User: How does this minibinder sit on its target, the chromosomal replication initiator DnaA from Actinomycetota?

Target: MELAEIKSRWNDVLDLLERENRVAWLAFFDARLVSLNESELKLSFIDAEKLSGAHNYAQVRKDSHRHALEAAIEEIFGVSIVIITE

Starting binder: MEEFLEEFRKELEKAFKKAKNDKLLEIFVAGYRGAIIAIVFLNKPSKKEIESSEEIVKSVIKEFGLKILDFETKPDDNDSDIIVISARAKFLN

Computed backbone of the complex, before any changes:
């Protein structure tokens, strides 16, 4: 699976995440998708200054929030992807 | 839109200060899919403080001419002492 495939349906992933875990969605909704290598999807939060406190919340991104995003990706694409944050 | 979101966030913060709510941890406001998402985190609030906080959020949404699409209050998944109030709202009409 290529990065472009994930990007093309990223809004579907975010919509599913927001419905199932709004706090996890908050942690990841403004991420930029940087690369996909060997089932590791790298995210960047370079634009996170747009929201008050958003990057303070990023400092508390918990394993449970990352796992919720990974589960949403697996539901949409049918493959296991591990999230790596820059 | 970003100026609107910041004004909305500031008005929420102002309303919590006026109510002297010292349990407020954080307020987040974002635009998403043509709606506004507001999320408020409270630390160890009493049941009465939760109810008052919910009324504040709903009141500010109404003041800004928004319609509540959904509204949720629940403990944080990772810290049961933290209560999360969230709403999705859109402009009327």
């Amino acid at each position: 699976m290529e990065l472009a495939e994930i990007k093309s349906r990223w809004n579907d992933v975010l919509d599913l995440l927001e419905r199932e875990n709004r706090v996890a969605w908050l942690a990841f909704f403004d991420a930029r998708l940087v690369s996909l290598n060997e089932s590791e999807l790298k995210l960047s939060f370079i634009d996170a200054e747009k929201l008050s406190g958003a990057h303070n919340y990023a400092q508390v991104r918990k394993d449970s929030h990352r796992h919720a995003l990974e589960a949403a990706i697996e539901e949409i694409f049918g493959v296991s992807i591990v999230i790596i944050t820059e | 839109m970003e100026e609107f979101l910041e004004e909305f966030r500031k008005e929420l913060e102002k309303a919590f200060k006026k109510a002297k709510n010292d349990k407020l941890l954080e307020i987040f406001v974002a635009g998403y899919r043509g709606a506004i998402i507001a999320i408020v985190f409270l630390n160890k609030p009493s049941k009465k403080e939760i109810e008052s906080s919910e009324e504040i959020v709903k009141s500010v949404i109404k003041e800004f001419g928004l319609k509540i699409l959904d509204f949720e209050t629940k403990p944080d998944d990772n810290d049961s002492d933290i209560i999360v109030i969230s709403a999705r709202a859109k402009f009327l009409n």

Model: All structures and binding effects here are inferred by computation, not observed. The binder lays its sheet against the target's helices. Its Phe28, Ala30, Tyr32, Ile37, Ile39 and Phe41 cover target Arg22, Val23, Trp25, Leu26, Phe29 and Tyr57, with polar contacts around them. Each mutant of the binder is compared with the parent sequence, the best design so far, which only a predicted improvement replaces.

User: What consequence do p.Glu26Leu and p.Phe28Ala have for binding?

Model: Predicted binding becomes weaker. Binder Glu26 only grazes the target, but Phe28 rests against target Leu26, Ser52, Gly53 and Tyr57. The mutant has no reliable placement, plausibly because alanine cannot fill that space.

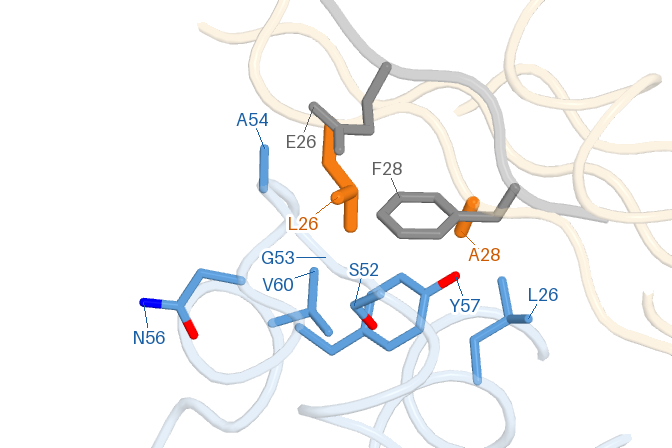
Binder p.Phe28Ala and p.Glu26Leu near target Leu26, Gly53 and Tyr57, with old side chains gray, new ones orange and target residues blue. Here and below, any dashes link polar atoms that lie close in one sampled model; some don't hold up in repeat predictions, and the text doesn't count them.

User: True or false: a mutant with p.Arg33Ser and p.Asp77Ser binds about as well as the parent sequence?

Model: True, as modelled. The serines give up a salt bridge to target Asp15 and a hydrogen bond to target Asn21, suggesting these loop contacts are dispensable.

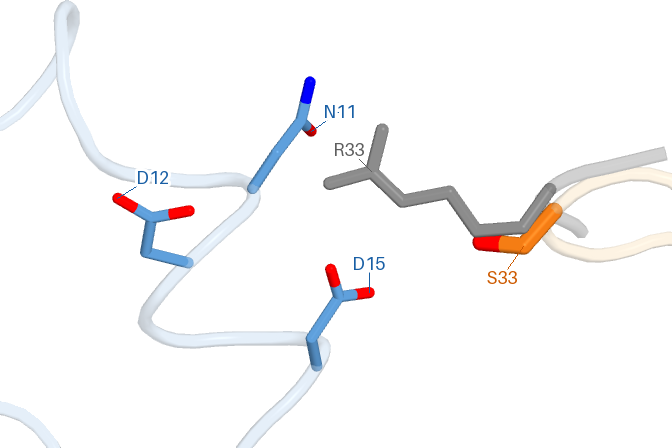
Binder p.Arg33Ser near target Asn11, Asp12 and Asp15.

User: How's binding affected by p.Arg33Asn and p.Asp77Pro?

Model: Hardly at all, in the prediction. Asparagine hydrogen-bonds to target Asp15 in place of the salt bridge, proline makes no lasting contact, and binder Arg88 loses its pairing with target Glu18.

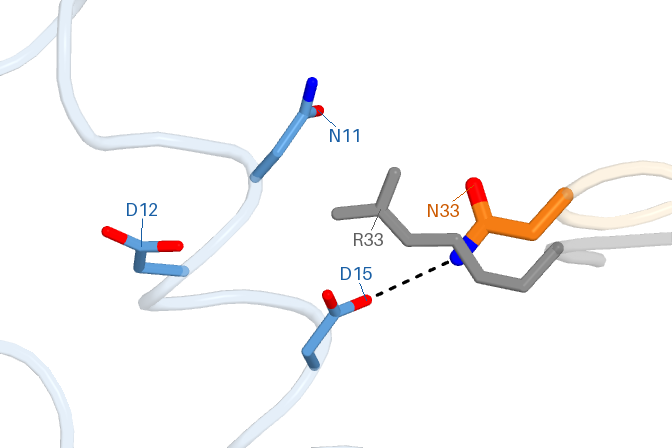
Binder p.Arg33Asn near target Asn11, Asp12 and Asp15.

User: Are p.Ile39Trp, p.Ser86Pro and p.Arg88Met bad news for binding?

Model: Yes, predicted binding is far weaker, with no dependable pose. In the parent sequence, Ile39 and Ser86 hold target Arg22, while binder Arg88 pairs with target Glu18. Tryptophan may crowd the interface, proline may disrupt the strand, and methionine removes a charge.

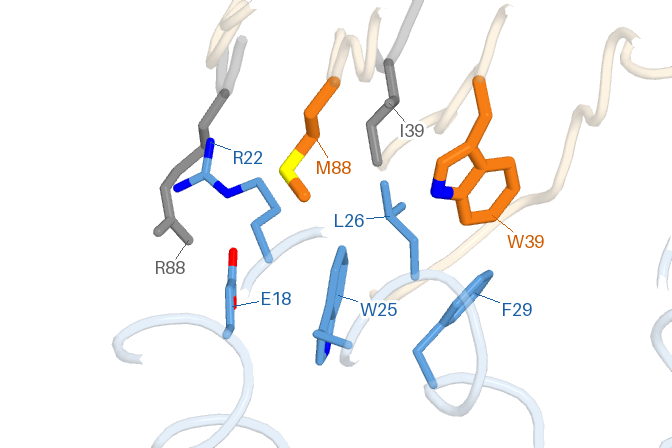
Binder p.Ile39Trp and p.Arg88Met near target Glu18, Arg22 and Leu26.

User: Do p.Glu26Thr, p.Asn78Thr and p.Arg88Gln hurt binding?

Model: Yes, they are predicted to hurt. Binder position 26 stays peripheral, Thr78 hydrogen-bonds to target Lys62 instead of Ser64 and His65, and glutamine forfeits the salt bridge to target Glu18. A new bridge from binder Asp76 to target Lys62 apparently cannot compensate.

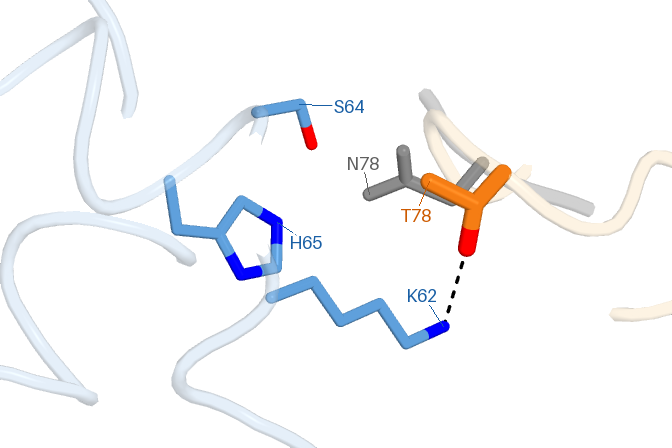
Binder p.Asn78Thr near target Lys62, Ser64 and His65.

User: What do p.Ile39Trp and p.Asn78Tyr do to binding?

Model: Computed binding becomes much weaker. Large rings replace an isoleucine lying against target Arg22 and Leu26 and an asparagine bonded to target Ser64 and His65. Crowding is plausible, though the mutant cannot be placed reliably.

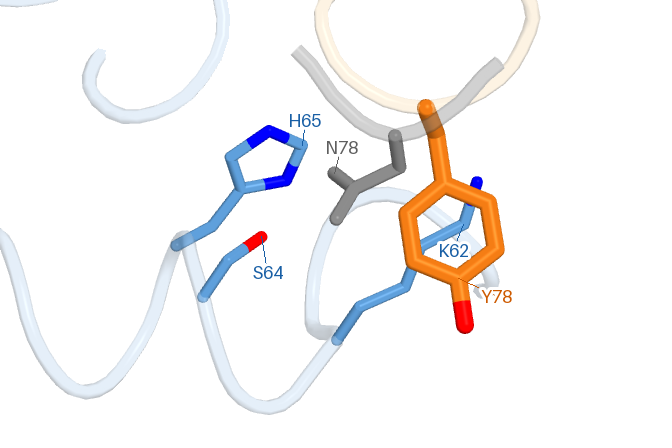
Binder p.Asn78Tyr near target Lys62, Ser64 and His65.

User: With p.Ile37Gln and p.Ile39Trp, binding stays about equal. True or false?

Model: False; it is predicted to be far worse, without a trustworthy pose. Together the isoleucines cover target Arg22, Trp25 and Leu26, a snug, greasy fit that polar glutamine and bulky tryptophan probably spoil.

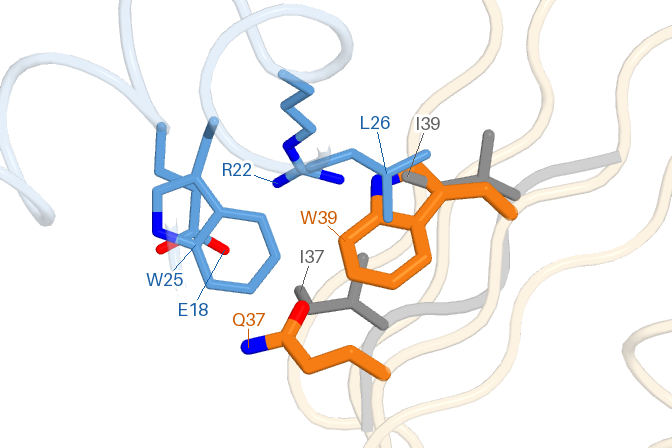
Binder p.Ile39Trp and p.Ile37Gln near target Arg22, Trp25 and Leu26.

User: How's binding affected by p.Phe28Tyr and p.Asp77Glu?

Model: Positively, by prediction, so this becomes the parent sequence. Tyrosine keeps the ring against target Leu26 and Tyr57, though not Ser52 and Gly53. The longer glutamate retains the hydrogen bond to target Asn21 and also reaches Ser64 and His65. Either substitution could be responsible.

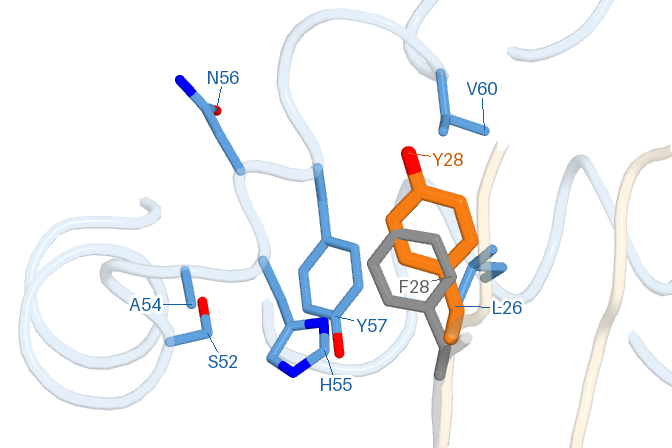
Binder p.Phe28Tyr near target Leu26, Tyr57 and Val60.

User: Are p.Tyr28Val and p.Glu77His bad news?

Model: Yes, modelled binding weakens. Valine touches target Leu26 but misses Tyr57, and histidine trades glutamate's hydrogen bonds for one to the backbone of target Glu20. The binder shifts, and its Tyr32 loses contact with target Glu18.

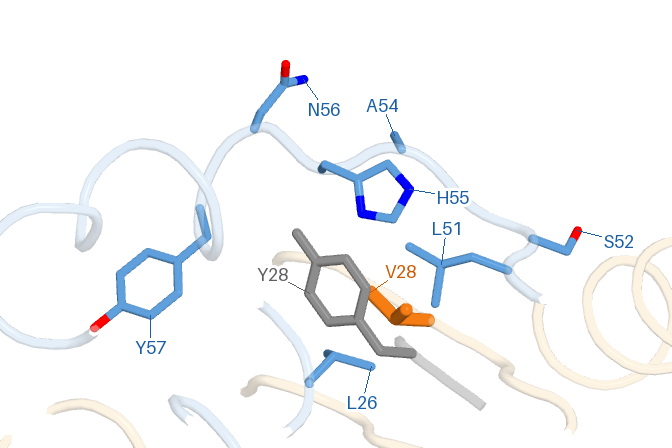
Binder p.Tyr28Val near target Leu26 and Tyr57.

User: Do p.Ala30Phe and p.Asn78His hurt binding?

Model: Yes, predicted binding falls. Phenylalanine extends alanine's contact with target Phe29 to Leu26 and Leu51, and histidine preserves contacts with target Lys62 and Ser64. However, binder Tyr32 loses target Leu14 and binder Glu77 loses target His65, so the added bulk may unsettle neighbours.

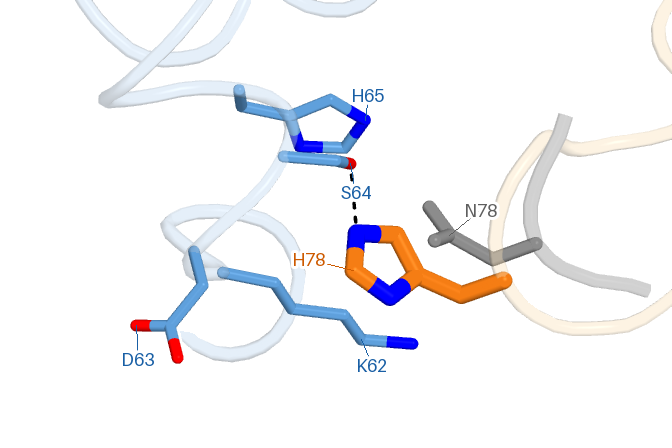
Binder p.Asn78His near target Lys62, Ser64 and His65.

User: What follows for binding from p.Arg33Ala, p.Ile39Tyr and p.Phe41Gln?

Model: It is expected to become far weaker, and no convincing pose emerges. The original residues pair with target Asp15 and cover target Arg22, Leu26 and Val23. Since earlier mutants tolerate losing that salt bridge, the changes to hydrophobic packing are likelier causes.

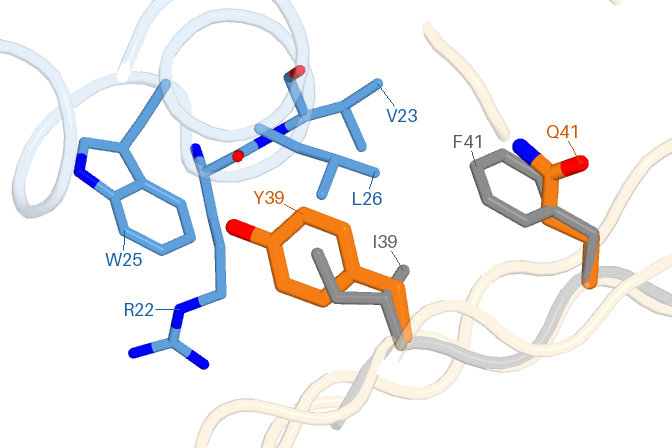
Binder p.Ile39Tyr and p.Phe41Gln, overlaid on the parent sequence's pose, near target Arg22, Val23 and Leu26.

User: True or false: p.Arg33Asn with p.Glu77Gly leaves binding about equal?

Model: True, as computed. Asparagine swaps the salt bridge to target Asp15 for a hydrogen bond, while glycine drops the bonds to target Asn21, Ser64 and His65. The binder shifts, perhaps compensating as its Phe41 gains target Leu26 and Val60 and its Asp76 pairs with target Lys62.

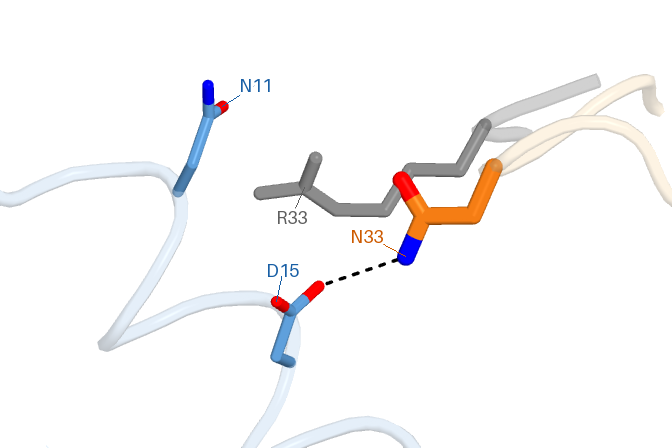
Binder p.Arg33Asn near target Asn11 and Asp15.

User: How's binding affected by p.Ile39Tyr and p.Asn78Tyr?

Model: Very negatively, in the prediction, with no credible placement. The replaced isoleucine meets target Arg22 and Leu26, and the asparagine meets target Lys62 and Ser64. Again, a ring at binder position 39 may be too large.

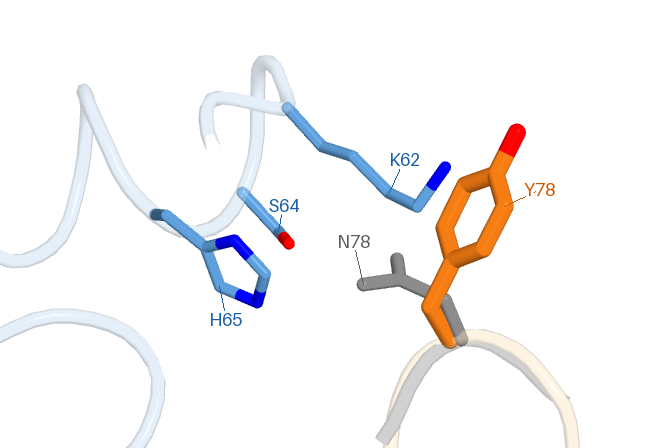
Binder p.Asn78Tyr, overlaid on the parent sequence's pose, near target Lys62, Ser64 and His65.

User: Are p.Val29Leu and p.Ile37Met bad news?

Model: Neither good nor bad, as modelled. Binder position 29 hardly engages the target either way. Flexible methionine preserves isoleucine's packing against target Arg22 and Trp25, adding Glu18 without evident benefit.

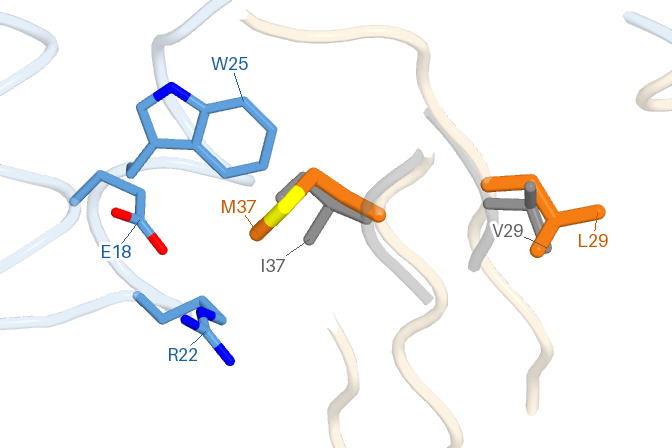
Binder p.Ile37Met and p.Val29Leu with target Glu18, Arg22 and Trp25.

User: Do p.Glu6Met, p.Lys18Arg and p.Tyr32Trp hurt binding?

Model: No, they are predicted to help, and all enter the parent sequence. Binder Met6 and Arg18 make no stable target contact. Tryptophan, like tyrosine, lies against target Leu14 and Trp25 and hydrogen-bonds to Asp15, but loses target Glu18 and the Asp15 backbone. Its broader ring may fit better, though the contacts don't explain the gain.

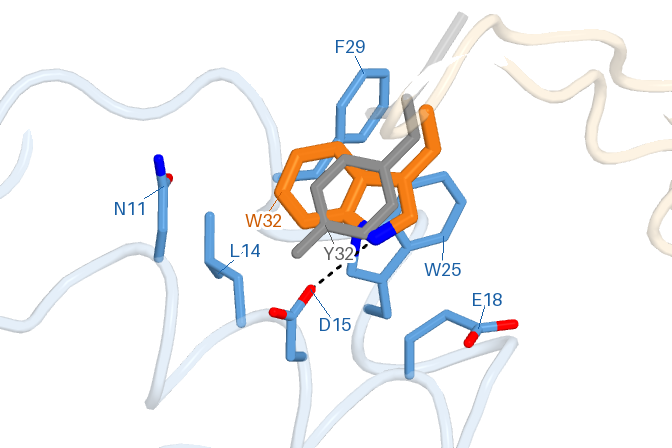
Binder p.Tyr32Trp near target Leu14, Asp15 and Trp25.

User: What consequence do p.Tyr28His and p.Thr73Val have?

Model: Predicted binding becomes stronger, and both are carried forward. Histidine keeps target Leu26 and exchanges Tyr57 and Val60 for Ala58. Binder Leu25 and Glu26 now engage target Tyr57, perhaps admitted by the smaller ring, although polar bonds to target Asp15 disappear. Binder position 73 stays off the interface, where valine might stabilize its strand.

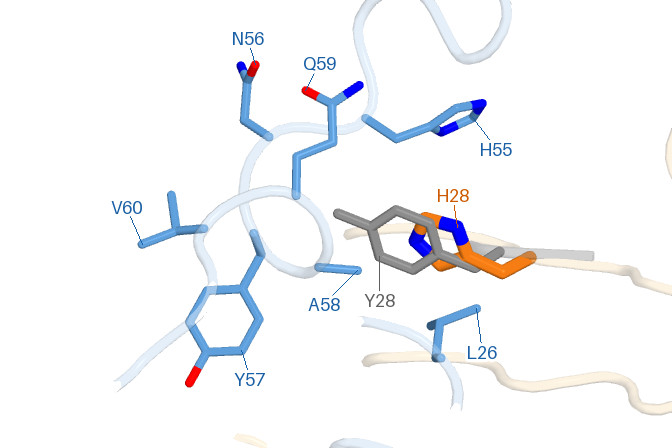
Binder p.Tyr28His near target Leu26, Tyr57 and Ala58.

User: A mutant with p.Asp70Asn and p.Ala87Leu roughly matches the parent sequence. True or false?

Model: True, for predicted binding. Asparagine turns a salt bridge with target Arg22 into a hydrogen bond, and binder position 87 still only brushes that arginine. Bonds to target Asp15 return, possibly offsetting lost packing against target Asn11 and Val23.

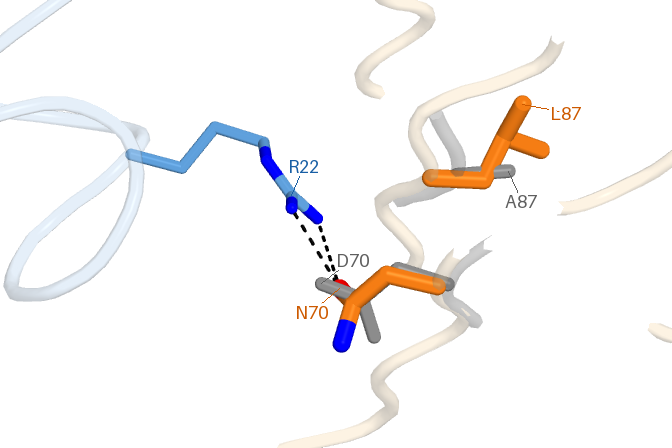
Binder p.Asp70Asn and p.Ala87Leu near target Arg22.

User: How's binding affected by p.Glu26His and p.His28Tyr?

Model: Negatively, as computed. Binder His26 lacks glutamate's hydrogen bonds to the backbone of target Tyr57 and Ala58. The restored tyrosine meets target Tyr57 while binder Leu25 loses it. Renewed bonds to target Asp15 seem insufficient to compensate.

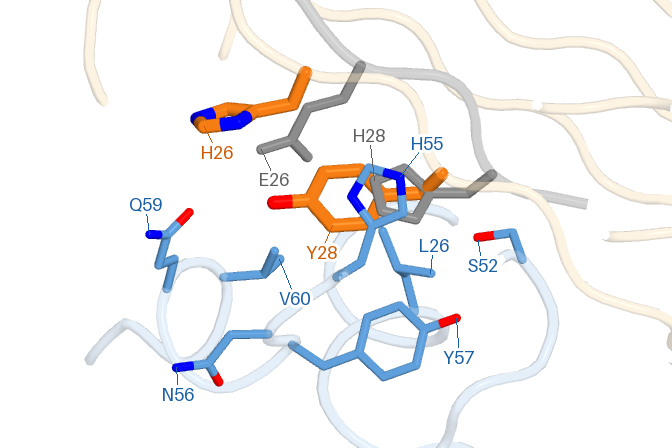
Binder p.His28Tyr and p.Glu26His near target Leu26, Tyr57 and Gln59.

User: Are p.Arg9Met and p.Asn78Ser bad news?

Model: Yes, expected binding weakens. Methionine adds contact with target Leu51 and Ser52, but the shorter serine loses asparagine's hold on target Lys62 and Ser64. The binder moves, and its His28 leaves target Ala58.

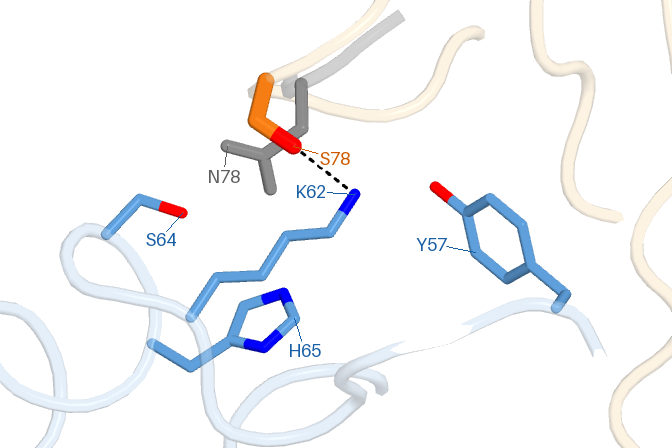
Binder p.Asn78Ser near target Lys62, Ser64 and His65.

User: Which design is best overall?

Model: The one carrying p.Glu6Met, p.Lys18Arg, p.Phe28His, p.Tyr32Trp, p.Thr73Val and p.Asp77Glu. It is predicted to bind far better than the start, with a confidently modelled interface.

Final binder: MEEFLMEFRKELEKAFKRAKNDKLLEIHVAGWRGAIIAIVFLNKPSKKEIESSEEIVKSVIKEFGLKILDFEVKPDENDSDIIVISARAKFLN

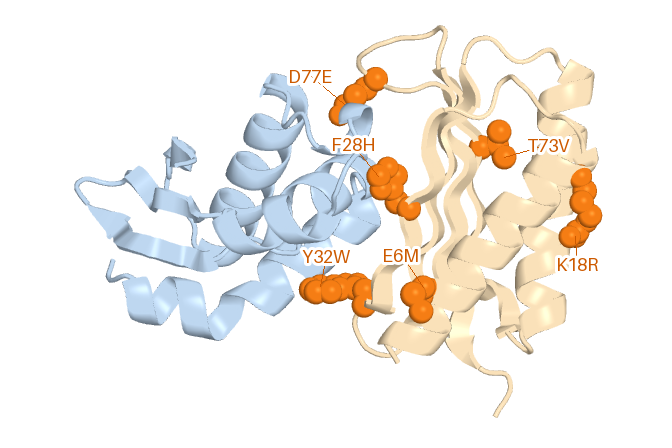
The final complex, with the target pale blue, the binder pale orange and side chains that differ from the start as orange spheres.

User: What does this target want from a binder?

Model: The predictions favor a closely fitted hydrophobic centre, with binder Ala30, Ile37, Ile39 and Phe41 over target Arg22, Val23, Trp25, Leu26 and Phe29. Flanking it, they favor rings: binder Trp32 against target Leu14 and Trp25, and binder His28 against target Leu26 and Ala58. Polar partners complete the fit, with binder Glu26 bonding to the backbone of target Tyr57 and Ala58, binder Asn78 to target Ser64, and binder Asp70, Glu72 and Ser86 to target Arg22. Binder loop positions 33 and 77 are more forgiving.

The predictions argue against large aromatics at binder position 39, small side chains at 28, and replacing binder Glu26 or Asn78. Because the substitutions always come in combination, each preference remains an inference.